# Substitutions in a minibinder against an acylphosphatase-like protein

The target was an acylphosphatase-like domain-containing protein from Drosophilinae.

Target sequence: MSQELVPYPEPEKIFLIAYEMRVPEGSSAGSLLPLVTLKAEQLKVRGYITQTHCGRKVGGELEGSEVDLNQMVEWLMEKARPKVDDGSSNQKMAEVRFSPRKVQSGAKYDDFFYC

Starting binder sequence: SSRAARDLVKALMGQVKTLAQTIRLNEGKLSSKQVKEILDAMASIIKKAEKIAAAIPDPKFKKEAQKEVGALKPALEFHQRGFKESQ

Predicted structure:
Amino acid sequence: MSQELVPYPEPEKIFLIAYEMRVPEGSSAGSLLPLVTLKAEQLKVRGYITQTHCGRKVGGELEGSEVDLNQMVEWLMEKARPKVDDGSSNQKMAEVRFSPRKVQSGAKYDDFFYC
Amino acid sequence: SSRAARDLVKALMGQVKTLAQTIRLNEGKLSSKQVKEILDAMASIIKKAEKIAAAIPDPKFKKEAQKEVGALKPALEFHQRGFKESQ
Repeated sequence: MSQELVPYPEPEKIFLIAYEMRVPEGSSAGSLLPLVTLKAEQLKVRGYITQTHCGRKVGGELEGSEVDLNQMVEWLMEKARPKVDDGSSNQKMAEVRFSPRKVQSGAKYDDFFYC
Repeated sequence: SSRAARDLVKALMGQVKTLAQTIRLNEGKLSSKQVKEILDAMASIIKKAEKIAAAIPDPKFKKEAQKEVGALKPALEFHQRGFKESQ
């Protein structure tokens, strides 16, 4: 019996991943928090982003469908890419690390927020 | 009532968010002691909210309140790790 004969679609799986971005010394990641929040809202990704007290690390959790999370992860990796060196920006690679994805039995987050 | 207790948990989580924002808006201006005090305050509020949520009789409001607390605990842990790394 193929899944084409199921009377209703299977529920979409919800995934959760954790992420961290290291912020190069001399750079500010403070403006990144609202930008990430806006993008997550556009992609229907839930979770949070926050910044450590020294400003060197930004991260949080992302929750959503596999497709939405893939798009969000790709966007974060693009934001972490080093910009073309113009001699005035000392922006080194902002390493982005992601945890293994975990399947969730239900949504942990209702929205995406920053703090 | 169960609704009122859930709303109190939401307000407490609002205070936790404000404390986290205080750390961010004062990047580089807080001593280690001040950061520790803020993190301890966040932890204390989360612990209080956990007790309130666990005591809610109505299962719908209890689950909602516990979800609110569960959403903020990872943020506290993230800050605590960052604090330890800075020492």

All structures and outcomes here were computed, so the rankings express the predicted quality of an interface and rest on no experiment.

## Lys17 to His

Changing Lys17 to His in the binder's first helix gave a variant that underperformed the starting design in silico. The lysine had rested against target Phe113. With histidine, the binder could not be placed reliably, so no new contacts explained the decline. The starting design remained the current lead.

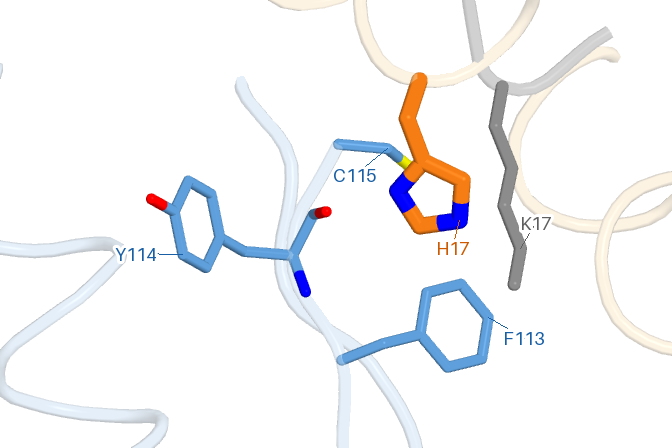
Binder Lys17 to His, with the old side chain in gray, the new one in orange, and target Phe113, Tyr114 and Cys115 in blue. Each close-up shows one of several predicted models, with close polar atoms joined by dashes; some don't hold up in repeat predictions, and the text doesn't count them.

## Phe83 to Tyr

The substitution of Phe83 to Tyr, in the third helix, performed about as well as the current lead and was not adopted. Phenylalanine had packed against target His53, whereas tyrosine only grazed it. The added hydroxyl brought no evident advantage.

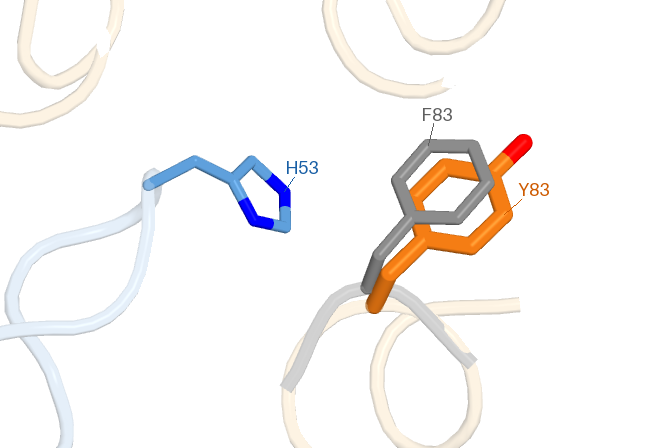
Binder Phe83 to Tyr beside target His53.

## Glu85 to Arg

With Glu85 changed to Arg in the third helix, the binder underperformed in silico, and glutamate stayed. It had formed a salt bridge with target Lys57. Arginine would bring a positive charge toward that lysine, making repulsion a plausible cause, although the variant's position was too uncertain to confirm this.

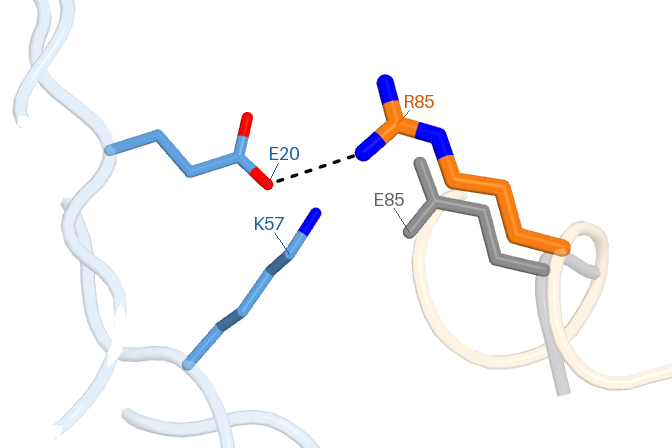
Binder Glu85 to Arg with target Glu20 and Lys57.

## Ser86 to Leu

Ser86 to Leu, near the binder's C-terminus, underperformed the current lead and was dropped. The serine had made a hydrogen bond to target His53, which a leucine side chain cannot do. That loss may have mattered, but the variant yielded no dependable model of the complex.

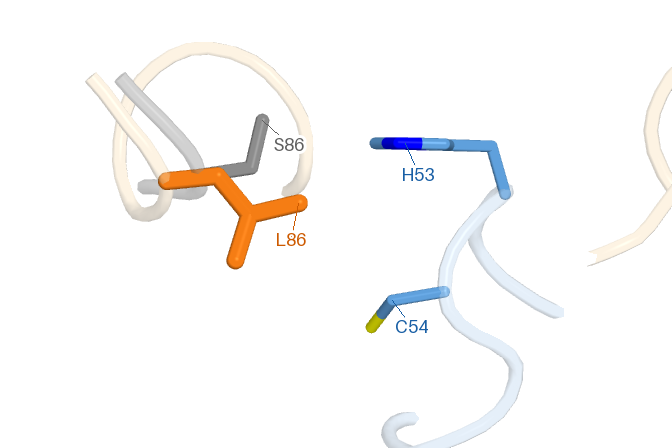
Binder Ser86 to Leu with target His53 and Cys54.

## Ser32 to Leu

The variant carrying Ser32 to Leu, in the second helix, outperformed the starting design by a wide margin in silico and became the current lead. Serine had made no consistent contact with the target, and leucine just reached target His53. A larger nonpolar side chain may have sheltered that ring or steadied the binder around it, but so light a contact did not explain the size of the gain.

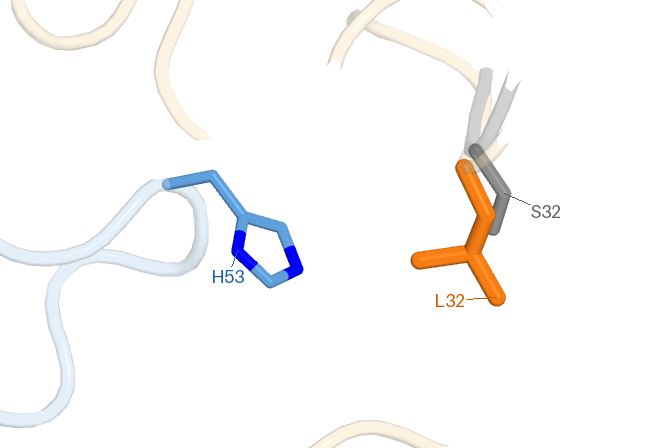
Binder Ser32 to Leu near target His53.

## Phe83 to Trp

Added alongside Leu32, Phe83 to Trp outperformed the current lead, and both substitutions were carried forward. In this background, phenylalanine and tryptophan alike only brushed target His53. Elsewhere in the third helix, binder His79 gained a hydrogen bond to the backbone of target Gln51. The larger ring may therefore have acted indirectly, by adjusting how the helix sat.

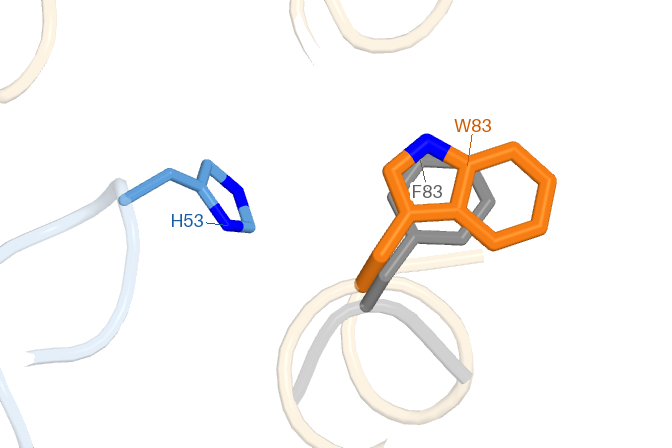
Binder Phe83 to Trp near target His53.

## Glu27 to Pro

In the loop after the first helix, Glu27 to Pro underperformed severely in silico and was rejected. Glutamate had hydrogen-bonded to target Gln51 and lain against target Cys54 and Gly55. Proline made only glancing contact with target Gln51, His53 and Gly55. Binder Arg24 and His79 also lost their contacts with Gln51, while Arg24 gained others with target Leu33 and Cys115. Proline lacks a polar side chain and restricts the backbone, and either property could have contributed.

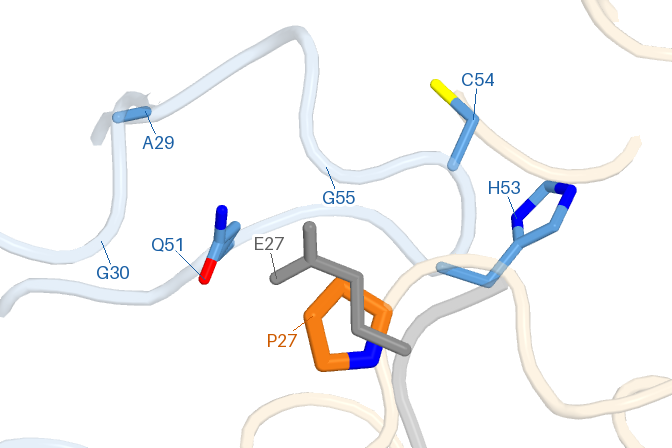
Binder Glu27 to Pro with target residues including Gln51, His53, Cys54 and Gly55.

## Leu32 to Phe

Leu32 to Phe greatly underperformed the current lead, which kept its leucine. In the lead, that leucine now packed against target His53, whereas phenylalanine scarcely met it. A new hydrogen bond from the backbone of binder Ala71 to target Tyr109 did not compensate. Since both serine and phenylalanine ranked well below leucine, the position seemed to favor a nonpolar side chain of moderate size.

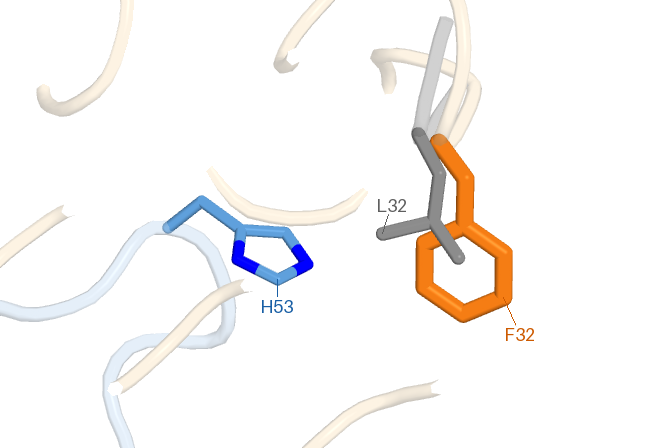
Binder Leu32 to Phe beside target His53.

## Lys67 to Ile

Changing Lys67 to Ile in the third helix caused the binder to underperform heavily in silico, so lysine was retained. It had formed a salt bridge with target Asp110, hydrogen-bonded to the backbone of target Ala107 and packed along target Lys108. Isoleucine kept only a faint touch on Lys108. Shorter and uncharged, it apparently offered neither the reach nor the polar tip suited to this target loop.

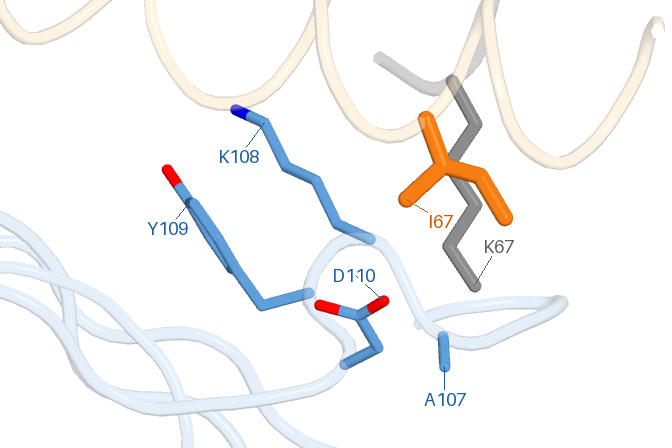
Binder Lys67 to Ile with target Ala107, Lys108, Tyr109 and Asp110.

## Glu27 to Ser

The Glu27 to Ser variant underperformed the current lead by a large margin and was set aside. Serine hydrogen-bonded to the target backbone at His53, Cys54 and Gly55, but glutamate's bond to target Gln51 was gone, as was the bond from binder His79 to the Gln51 backbone. The new polar contacts were seemingly no replacement for those made with the longer, charged side chain in place.

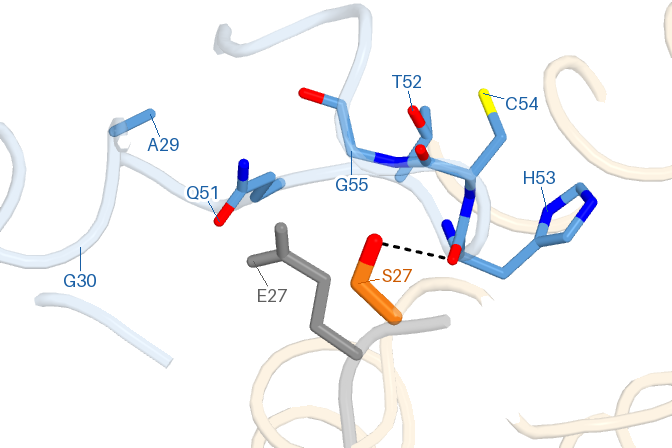
Binder Glu27 to Ser with target residues including Gln51, Thr52, His53, Cys54 and Gly55.

## Gly82 to Leu

Gly82 to Leu, in the third helix, underperformed badly in silico and was not kept. Glycine had lain just within reach of target Thr52 and His53. A branched, nonpolar side chain may have fitted poorly beside these polar residues, though the variant gave no trustworthy arrangement in which to check.

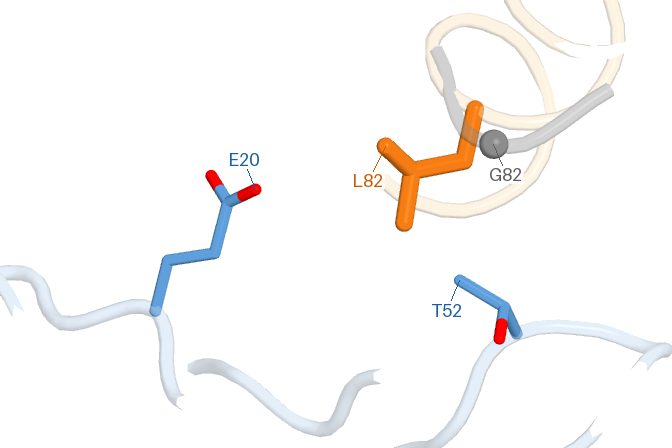
Binder Gly82 to Leu with target Glu20 and Thr52.

## Leu72 to Arg

With Leu72 changed to Arg in the third helix, the variant strongly underperformed the current lead, and leucine remained. Both side chains packed against target Phe113, but in the variant binder Lys17 lost contact with that ring, and binder Phe78 with target Lys57. A positive charge in a nonpolar patch shared with a lysine probably disturbed the surrounding fit.

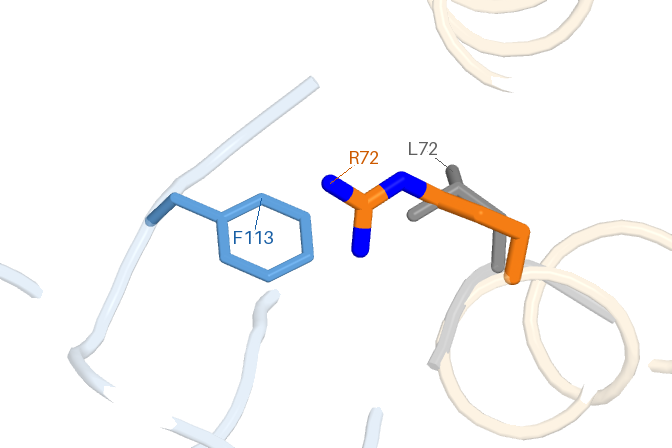
Binder Leu72 to Arg beside target Phe113.

## Glu27 to Asn

The loop substitution Glu27 to Asn underperformed sharply in silico and was discarded. Asparagine lay against target Gly55 but kept neither the contact with target Cys54 nor the hydrogen bond to target Gln51. Binder Phe78 and His79 lost their hold on Gln51 too. As with proline and serine, binder Arg24 picked up contacts with target Leu33 and Cys115 without rescuing the design. Together, these variants suggested that glutamate's length, charge or both were needed.

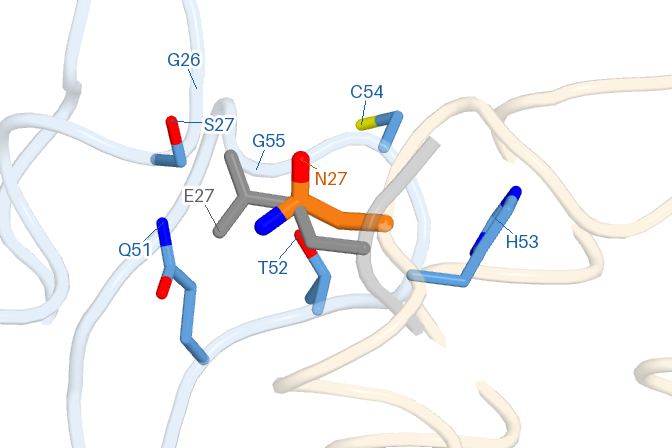
Binder Glu27 to Asn with target residues including Gln51, His53, Cys54 and Gly55.

## Gln21 to Met

In the first helix, Gln21 to Met underperformed the current lead and was left out. Glutamine had skimmed target Tyr114 and Cys115, and methionine skimmed only Cys115. Farther off, binder Phe78 parted from target Lys57, and binder His79 from the backbone of target Gln51. A polar amide may suit this margin of the interface better, but the light local contacts left the reason unclear.

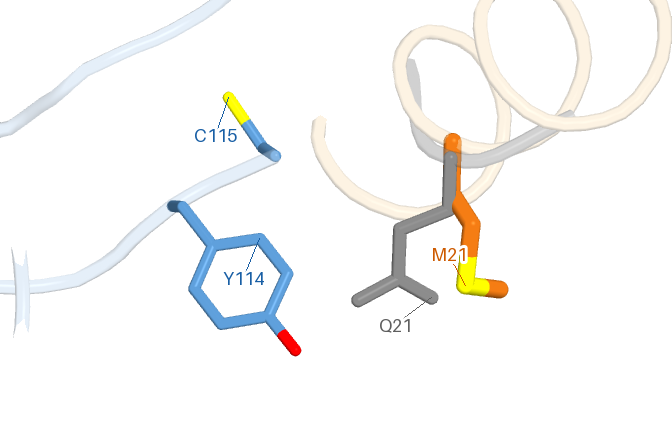
Binder Gln21 to Met with target Tyr114 and Cys115.

## Gly82 to Asn

Gly82 to Asn came out roughly level with the current lead in silico, so glycine stayed. Where glycine had hardly met the target, asparagine packed against its Thr52 and hydrogen-bonded to its Lys57. However, the hydrogen bonds from binder Ser86 to target His53 and from binder His79 to target Gln51 disappeared, so gains and losses may have cancelled. Set beside leucine, this result suggested that the site could take a side chain of this size if it was polar.

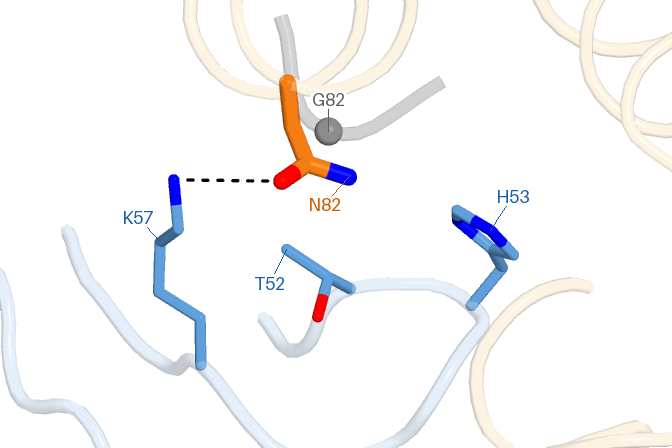
Binder Gly82 to Asn with target Thr52, His53 and Lys57.

## Lys17 to His alongside Leu32 and Trp83

Made in the binder carrying Leu32 and Trp83, Lys17 to His approximately matched the current lead and was not carried forward. Histidine preserved lysine's contact with target Phe113, added one with target Cys115 and hydrogen-bonded to the backbone of target Tyr114, all without a net benefit. The same substitution had underperformed in the starting design, so its effect appeared to depend on the rest of the binder.

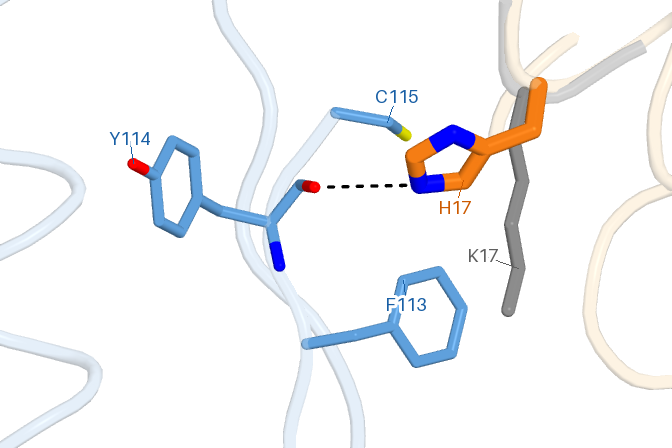
Binder Lys17 to His with target Phe113, Tyr114 and Cys115.

## Ala75 to Asp

The third-helix substitution Ala75 to Asp underperformed drastically in silico, leaving the current lead unchanged. Alanine had sat against target Tyr48, and with aspartate the binder had no well-defined placement. A likely reason was the cost of taking a carboxylate out of water and pressing it against an aromatic surface.

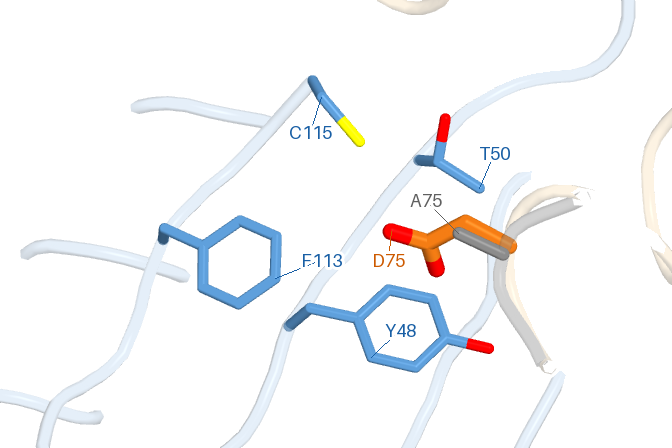
Binder Ala75 to Asp, overlaid on the earlier design's pose, with target Tyr48, Thr50, Phe113 and Cys115.

## His79 to Glu

Changing His79 to Glu in the third helix produced a variant that far underperformed the current lead, and histidine was kept. Glutamate maintained the hydrogen bond to target Thr50 but not the one to the backbone of target Gln51. A bond between the backbones of binder Gly28 and target His53 also vanished, as did the contact of binder Phe78 with target Lys57. Because the Asn82 variant had lost the same Gln51 bond without falling behind, the new charge or the missing ring may have mattered more.

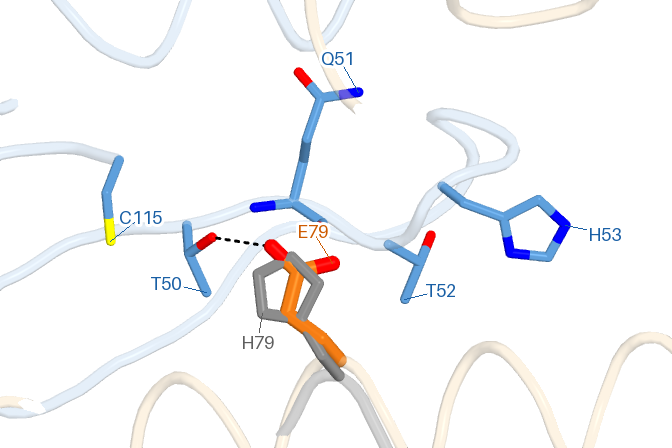
Binder His79 to Glu with target Thr50, Gln51, Thr52, His53 and Cys115.

## Ala75 to Val

Ala75 to Val outperformed the current lead in silico and was adopted. Alanine had reached only target Tyr48, whereas valine packed against target Tyr48, Phe113 and Cys115. Binder Arg24 gained a contact with target Leu33, while binder Phe78 and His79 gave up theirs with target Gln51. Valine's extra methyl groups probably filled a nonpolar hollow, a reading that also fitted the poor showing of aspartate.

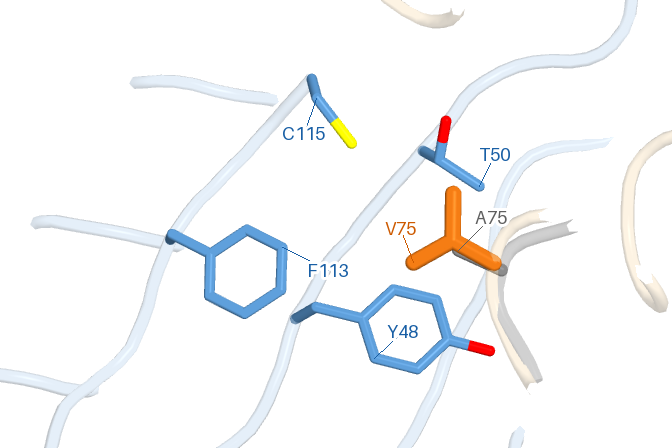
Binder Ala75 to Val with target Tyr48, Thr50, Phe113 and Cys115.

## The design with Leu32, Val75 and Trp83

The highest-ranked variant combined Ser32 to Leu, Phe83 to Trp and Ala75 to Val. It far outperformed the starting design in silico, and its interface was predicted with confidence.

Final binder sequence: SSRAARDLVKALMGQVKTLAQTIRLNEGKLSLKQVKEILDAMASIIKKAEKIAAAIPDPKFKKEAQKEVGALKPVLEFHQRGWKESQ

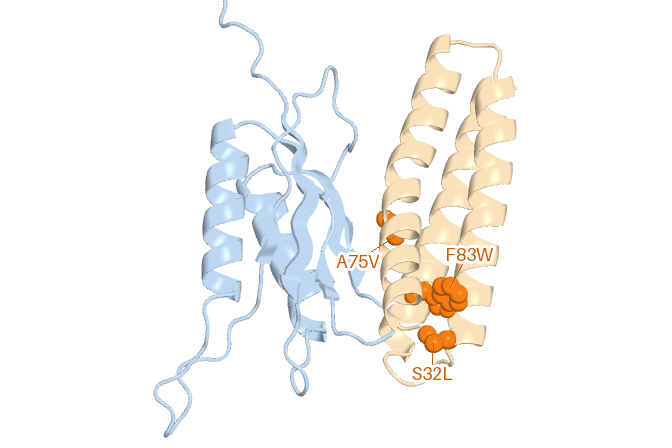
The whole final complex, with the target in pale blue, the binder in pale orange and the side chains that differ from the start as orange spheres.

## What this target wants from a binder

The predictions favored nonpolar side chains against target Tyr48, Phe113 and Cys115, with valine at binder position 75 and leucine at 72. Binder Phe78 lay across the neighboring target strands, although it was never varied. Around target His53, the preferred binder residues were leucine at 32, which brought the largest gain, and tryptophan at 83, whose benefit seemed indirect.

The favored polar contacts were specific. In the final model, binder Glu27 hydrogen-bonded to target Gln51 and paired with target Arg56, binder Lys67 paired with target Asp110, and binder Glu85 with target Lys57. Binder His79 and Ser86 supplied hydrogen bonds to target Thr50 and His53, respectively.

The predictions disfavored arginine at binder position 72, aspartate at 75, phenylalanine at 32, leucine at 82 and methionine at 21, as well as every replacement tried for those polar partners. Extra contacts alone did not ensure a higher rank. The best predicted binding came from fitting nonpolar side chains to the available space while keeping the charged pairs intact.